The target is an aspartyl protease, possibly a single domain of the full protein. Its binding site combines a patch of strands and nearby loops with a stretch near the C-terminus that is rich in aromatic and aliphatic side chains.

The target sequence is: MGHTWIDIEISNLEKTKVKKVSGLVDTGATLTAIPKKLAEELAIKIVATEQVQTGAGLIFIEKGNAIVAIGNKECLQTIGISDIIEKVLIGCVTLETLGIKVNPVTGKLEETPLILYNINYRQLMTRWK

The starting design is a three-helix minibinder of 63 residues: QREFDREDREEYLRQFNTYFREYPGDRVFRQAAAVFLSAEDEDDAPRVFKAAYRILERRLARR

Folding the sequences together gives this model.
């Protein structure tokens, strides 16, 4: 099975900067991640830093909020931003949000069944105090 | 351009809750709410909400 690359659009929240890029599907990644240079070109604000465990050890990743689109489907995403990656990595949260999976035999995009998220509305109302 | 108000957060949460109840299985709506929930920076929260709202509106217009 070879690498699966798909075309996506990434933009800042205001859509004043938009880039069409090819991304590598990474089924082991939760979040979509982009190179820091690309985040800077898109004027994506860094909102957090998180320590993540990798096969190569612990690294720090910055996070920002972006709009990610595949085809005519779009969604708001928290994404990883790192200066140690040179490729856009497409994580499973992006694919699940858009209702897409990659067929492992053909490399083509397929619709997926609905995946239920559990949103705690009580926590929503209290988080903003 | 209206400035973000802290009481406006409660109104924005009510709006998300309204859309979620109307479309409970919509993954895009749920993800937008999740990103908004994680917005801890009060200066960033209105940008997140505005972006989320525009995506929801475009998605509803396509249906």
């Amino acid at each position: 099975m070879g690498h699966t690359w798909i075309d996506i659009e990434i933009s800042n929240l205001e859509k004043t900067k938009v880039k069409k890029v090819s991304g590598l599907v990474d089924t082991g990644a939760t979040l979509t991640a982009i190179p820091k240079k690309l985040a800077e070109e898109l004027a994506i604000k860094i909102v957090a830093t998180e320590q993540v465990q990798t096969g190569a050890g612990l690294i720090f990743i910055e996070k920002g909020n972006a709009i990610v689109a595949i085809g005519n489907k779009e969604c708001l995403q928290t994404i990883g931003i790192s200066d140690i990656i040179e490729k856009v990595l497409i994580g499973c949260v992006t694919l699940e949000t858009l209702g897409i999976k990659v067929n492992p035999v053909t490399g083509k995009l397929e619709e997926t069944p609905l995946i239920l998220y559990n949103i705690n509305y009580r926590q929503l109302m209290t988080r903003w105090k | 351009q209206r400035e973000f108000d802290r009481e406006d957060r409660e109104e924005y949460l009510r709006q998300f809750n309204t859309y979620f109840r109307e479309y409970p299985g919509d993954r895009v709506f749920r993800q937008a709410a999740a990103v908004f929930l994680s917005a801890e920076d009060e200066d960033d929260a209105p940008r997140v909400f505005k972006a989320a709202y525009r995506i929801l509106e475009r998605r509803l217009a396509r249906r």

All structures and binding outcomes described here come from computation, not from measurement.

At the start, the binder's first helix lies against target I119, Y121, M125 and W128. Its second helix reaches target C75, L76, T97 and L124, and its third covers target L13, I67 and L76 while forming salt bridges with E14 and E74. Each variant is made from the current lead and compared with it, beginning with this design.

Does R9F/V35Q/A51I/R62L damage binding to the target? It does; predicted binding suffers badly. In the current lead, binder R9 rests on target W128, V35 on target L76 and Q77, and A51 on target L13, while R62 makes a salt bridge to target E74 and a hydrogen bond to the N72 backbone. The variant cannot be placed reliably, so its contacts are unknown and no single edit can be blamed.

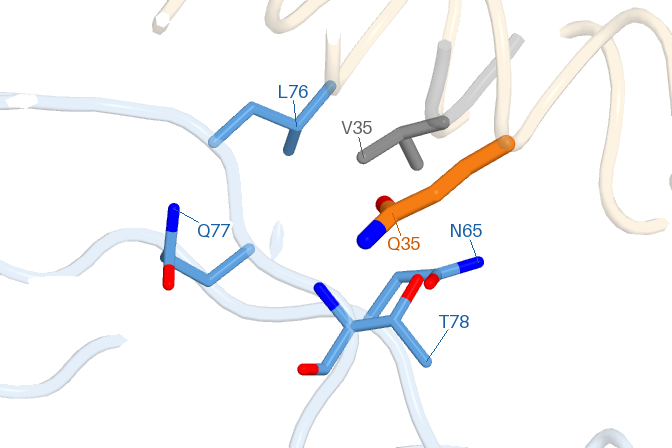
V35Q is shown with the variant laid onto the earlier design's pose, the old side chain in gray, the new one in orange, and target N65, L76, Q77 and T78 in blue. The close-ups each come from a single predicted structure, whose polar contacts are dashed; the discussion ignores those that don't recur across predictions.

Would P46E be a step backward for this binder? No, it is a predicted step forward. Binder P46, in the third helix, has no lasting target contact, and glutamate only grazes target W128. Elsewhere, binder F36 gains contact with target L124, L37 with target Q123, and A39 forms a backbone hydrogen bond to target R127, while contacts with target Q77, N65 and N72 are lost. Removing a proline may relax the helix and let the binder settle differently. This variant becomes the current lead.

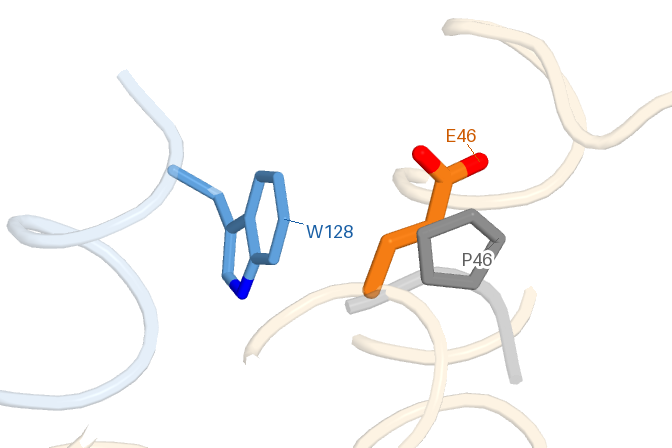
P46E is shown with target W128.

What's the binding verdict on V28A? Unfavorable: weaker predicted binding. Both side chains touch target C75 from the second helix. Binder R30 gains a hydrogen bond to the target Y117 backbone, but F36 and L37 lose their respective contacts with target L124 and Q123. Valine's extra bulk may help seat the whole helix.

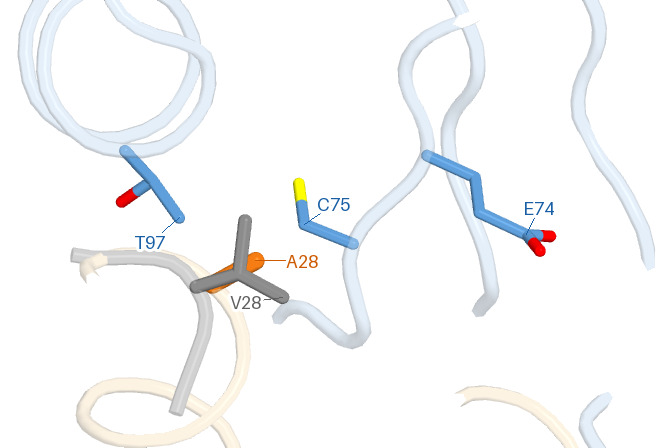
V28A is shown with target E74, C75 and T97.

Is R54A harmful or helpful? Neither, according to the prediction. Binder R54, in the third helix, only brushes target L13 and E14, and alanine makes no lasting contact. Some contacts shift elsewhere, but this arginine seems to contribute little. The edit is not kept.

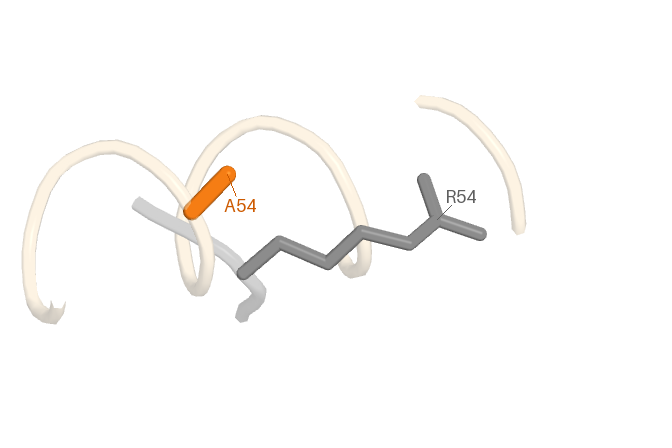
R54A is shown with the old binder laid onto the new pose and no target residue near enough to draw.

After A39Q, does binding go down? No, it is predicted to stay about level. This binder loop position keeps its backbone hydrogen bond to target R127, and glutamine adds a hydrogen bond to target N65. Binder L37 loses its own backbone bond to R127, so gain and loss may cancel. The current lead is unchanged.

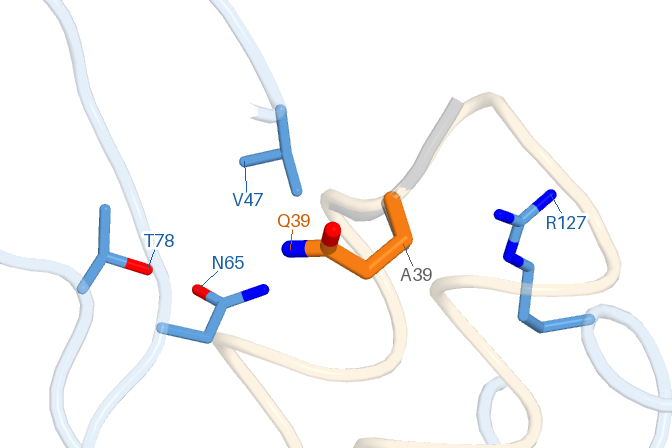
A39Q is shown with target V47, N65, T78 and R127.

Does L13V/Q31W/V35L/R54V damage binding? It does, severely, in the prediction. Before the edits, binder L13 sits against target L124 and M125, Q31 meets target T97, and V35 and R54 touch the target only lightly. No dependable bound structure emerges for the variant. Shortening one hydrophobic contact while enlarging two side chains on the second helix could spoil the fit, but the effects cannot be separated.

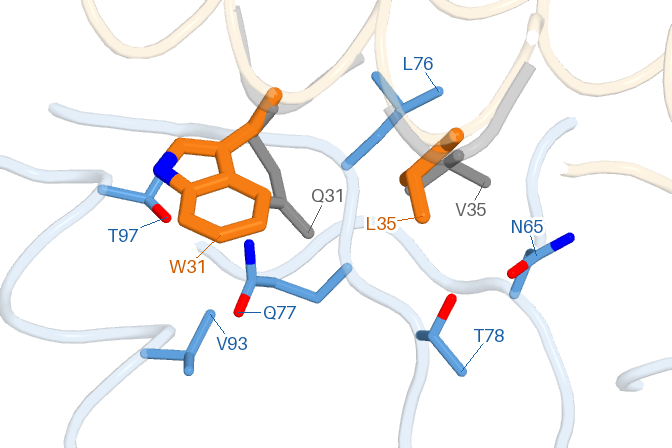
Q31W and V35L are shown with target N65, L76, Q77, T78, V93 and T97.

Would R9F be a step backward? Yes, predicted binding worsens. Arginine and phenylalanine both lie against target W128 from the first helix, so the contacts do not explain the difference. Pairing one aromatic ring with another is no guarantee of a gain.

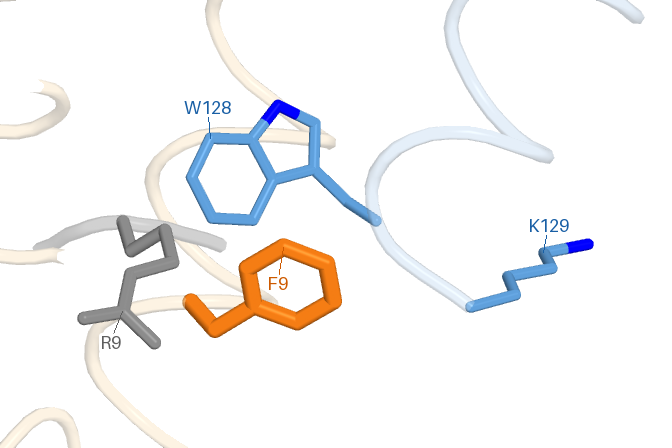
R9F is shown with target W128 and K129, the old binder laid onto the new pose.

What's the verdict on R58H? Unfavorable: binding is expected to weaken. Binder R58, in the third helix, forms a salt bridge with target E74 despite lying near the like charge of target K15. Histidine, shorter and mostly uncharged, holds no contact. The salt bridge seems to matter more than relief from that repulsion or a new hydrogen bond from binder R54 to the target L13 backbone.

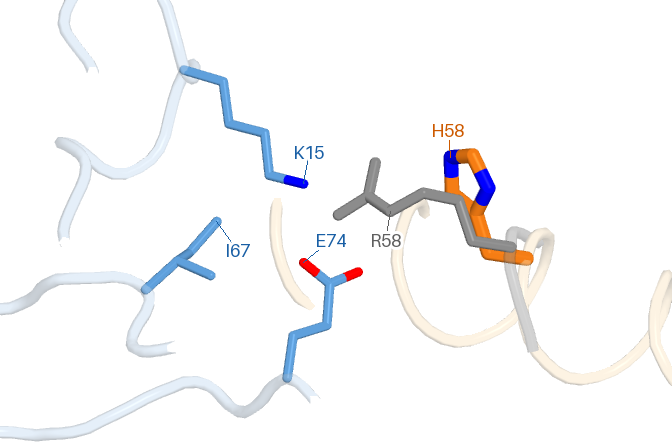
R58H is shown with target K15, I67 and E74.

Is R9K/F20H/Q31R/V48L harmful or helpful? Harmful, as modelled. Binder K9 still meets target W128. H20 trades phenylalanine's contact with target L124 for N118 and I119, and adds a hydrogen bond to Y121. Binder R31 adds target V93 to T97, and L48 adds target L13 to N65 and L76. Elsewhere, alongside other gains, binder F36 leaves target L124 and binder D44 leaves target V47. Those losses may outweigh the new contacts, though no edit is isolated.

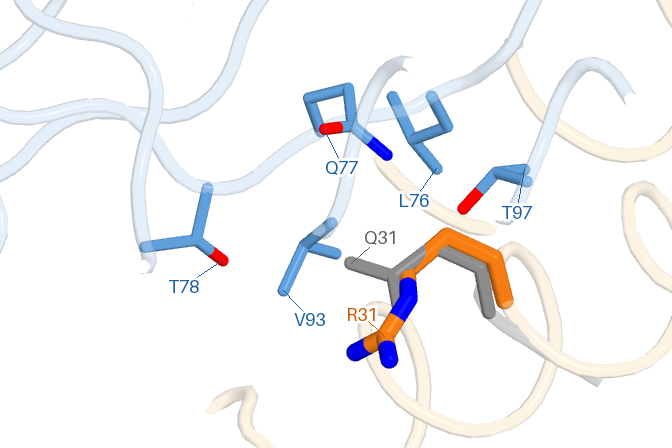
Q31R is shown with target L76, Q77, T78, V93 and T97.

After R9N/F20W/E42L/F49L, does binding drop? No, computed binding stays roughly level. Binder N9 keeps the contact with target W128, but W20 gives up phenylalanine's packing against target Y121 and L124. L42 merely brushes target R127, where glutamate makes a salt bridge, and L49 loses a faint touch on W128. The contacts do not explain why these losses cost so little. None of the edits is kept.

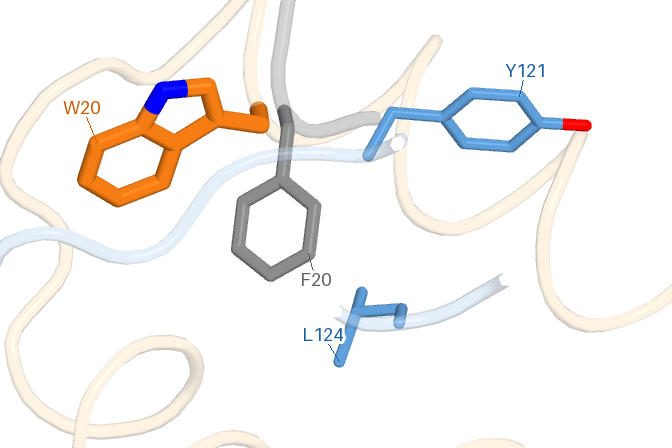
F20W is shown with target Y121 and L124.

Does D44V damage binding? It does; predicted binding suffers. Binder D44, early in the third helix, touches target V47 and forms a salt bridge with target K45. Valine keeps only V47. Binder R47 now lies near the like charge of K45 and loses target L13, while binder V48 loses target N65. The acid probably helps balance this positively charged area.

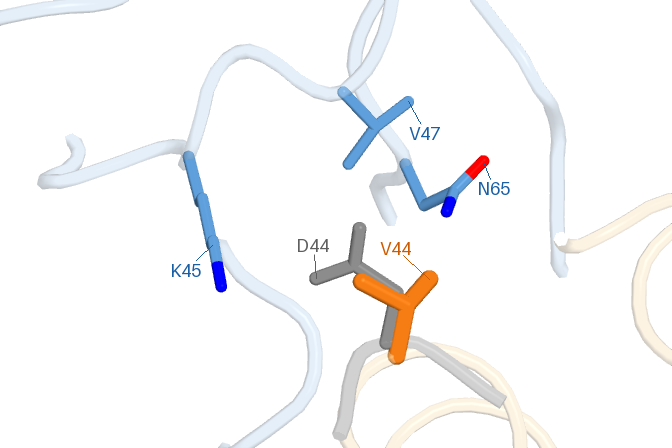
D44V is shown with target K45, V47 and N65.

Would N17R/P24A/R30E/A51I be a step backward? Yes, a large one in the prediction. In the current lead, binder N17 meets target Y121, P24 grazes target Y117, R30 lies along target Y117 and I119, and A51 rests on target L13. The variant finds no convincing placement. Both variants containing A51I fare badly, which hints at limited room there, but each carries other edits too.

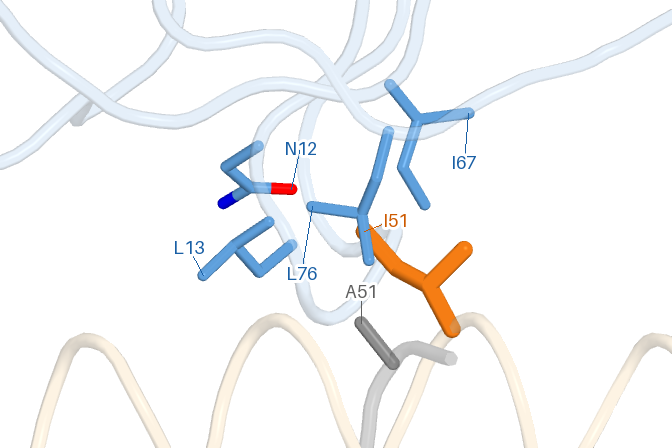
A51I is shown with target N12, L13, I67 and L76, the variant laid onto the earlier design's pose.

What's the binding verdict on I55L? Indifferent: no real predicted change. Binder I55, in the third helix, covers target E74, C75 and L76, and leucine keeps the first two. Binder R27 gains contact with target Y117, and R62 bonds to the target N72 backbone. A similarly sized hydrophobic side chain seems adequate, but the current lead keeps isoleucine.

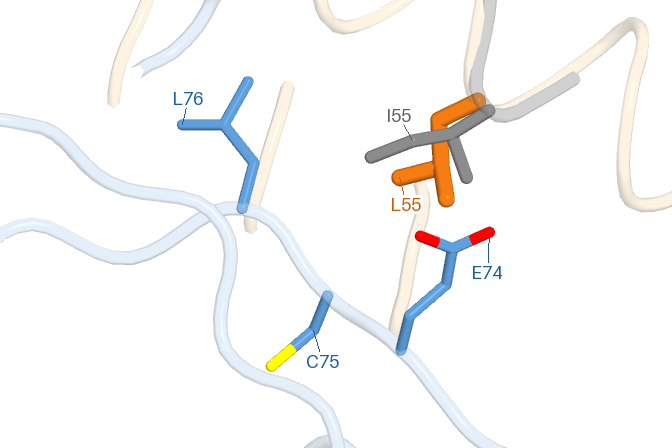
I55L is shown with target E74, C75 and L76.

Is A45Y harmful or helpful? Very harmful, by the prediction. Like alanine, tyrosine touches target W128 from the third helix. Although binder V35 gains target Q77, the contacts of binder F36, L37 and A39 with target L124, Q123 and R127 disappear. These are the contacts that arrive with P46E, so the large ring may push the binder out of that arrangement.

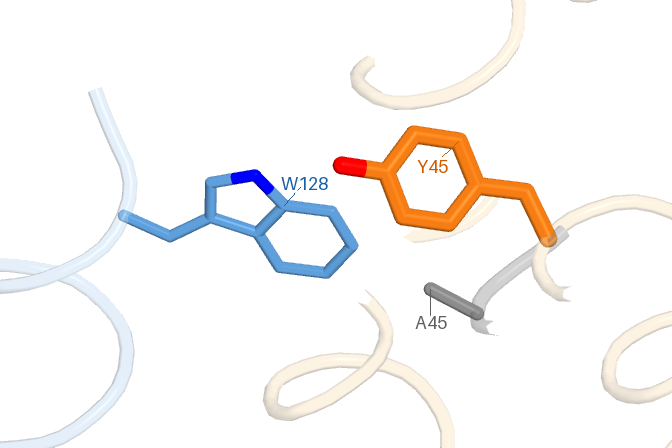
A45Y is shown with target W128, the old binder laid onto the new pose.

After V48R, does binding go down? Yes, predicted binding falls sharply. Binder V48, in the third helix, nestles against target N65 and L76, and with arginine there is no trustworthy bound structure. A long, charged side chain probably cannot fit, or stay hydrated, in a space that suits valine.

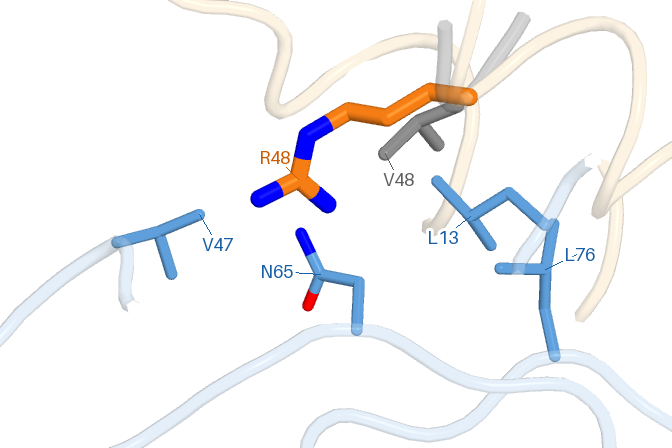
V48R is shown with target L13, V47, N65 and L76, the variant laid onto the earlier design's pose.

Does R9L/R21V/D26W/F36L damage binding? It does; modelled binding suffers greatly. In the current lead, binder R9 touches target W128, F36 reaches from the second helix to target L124, R127 and W128, and R21 and D26 have no lasting contact. The variant's position on the target is uncertain. Losing the F36 ring is a plausible cause, but that edit is not tested alone.

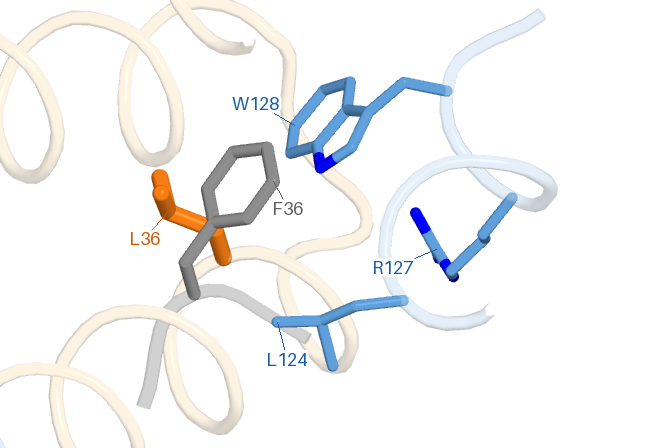
F36L is shown with target L124, R127 and W128.

Would E11R/Q15E/A39Q/E46W be a step backward? No, a predicted step forward. Binder positions 11 and 15, in the first helix, make no lasting target contact before or after. Q39 again adds a hydrogen bond to target N65 while binder L37 loses its backbone bond to target R127. W46 packs against target W128, which glutamate only grazes, and binder R30 gains a bond to the target Y117 backbone. Since A39Q alone changes little, the tryptophan pairing is a plausible explanation, but the gain belongs to the edits together. All four are carried forward.

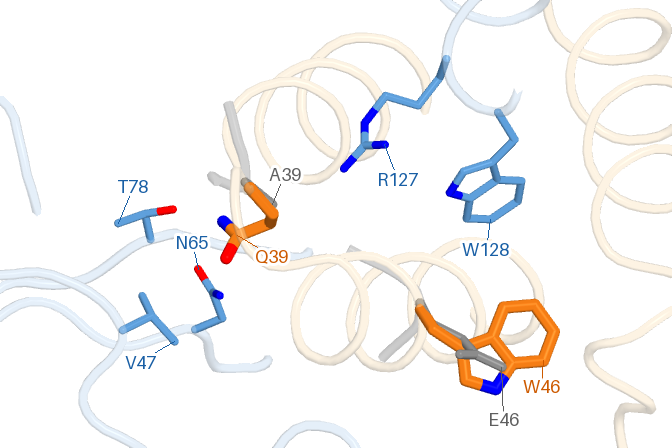
A39Q and E46W are shown with target V47, N65, T78, R127 and W128.

Which design comes out best? It is the starting design with E11R/Q15E/A39Q/P46W, predicted to bind far better than the start and with a confidently modelled interface.

Its sequence is: QREFDREDRERYLREFNTYFREYPGDRVFRQAAAVFLSQEDEDDAWRVFKAAYRILERRLARR

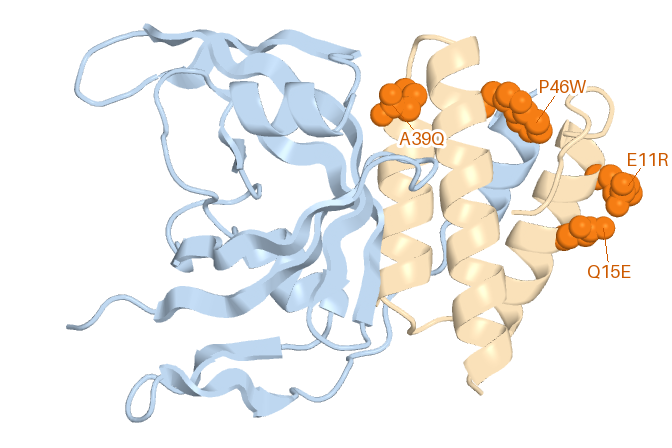
The whole final complex is shown with the target in pale blue, the binder in pale orange, and side chains that differ from the start as orange spheres.

What does this target want from a binder? The predictions favor close packing on two surfaces. Target Q123, L124, R127 and W128 are met by aromatic F36 and aliphatic L37, supported by binder L13 and a backbone hydrogen bond from position 39. Nearby, the binder does best with a small residue at 45 and without proline at 46, where the best design has tryptophan. Around target N65, C75 and L76, the predictions favor medium-sized hydrophobic side chains: valine at binder positions 28 and 48, and isoleucine or leucine at 55. They also favor two charge pairs, an acid at binder 44 facing target K45 and arginine at binder 58 facing target E74.

The predictions argue against shrinking binder V28, removing either of those charge pairs, or placing tyrosine at 45, arginine at 48 or phenylalanine at 9. Enlarging A51 and replacing F36 are suspect, though only on evidence from combined edits, while R54 appears dispensable. Extra contacts alone do not ensure better predicted binding, and several weaker variants share one loss worth guarding against, that of binder F36 against target L124.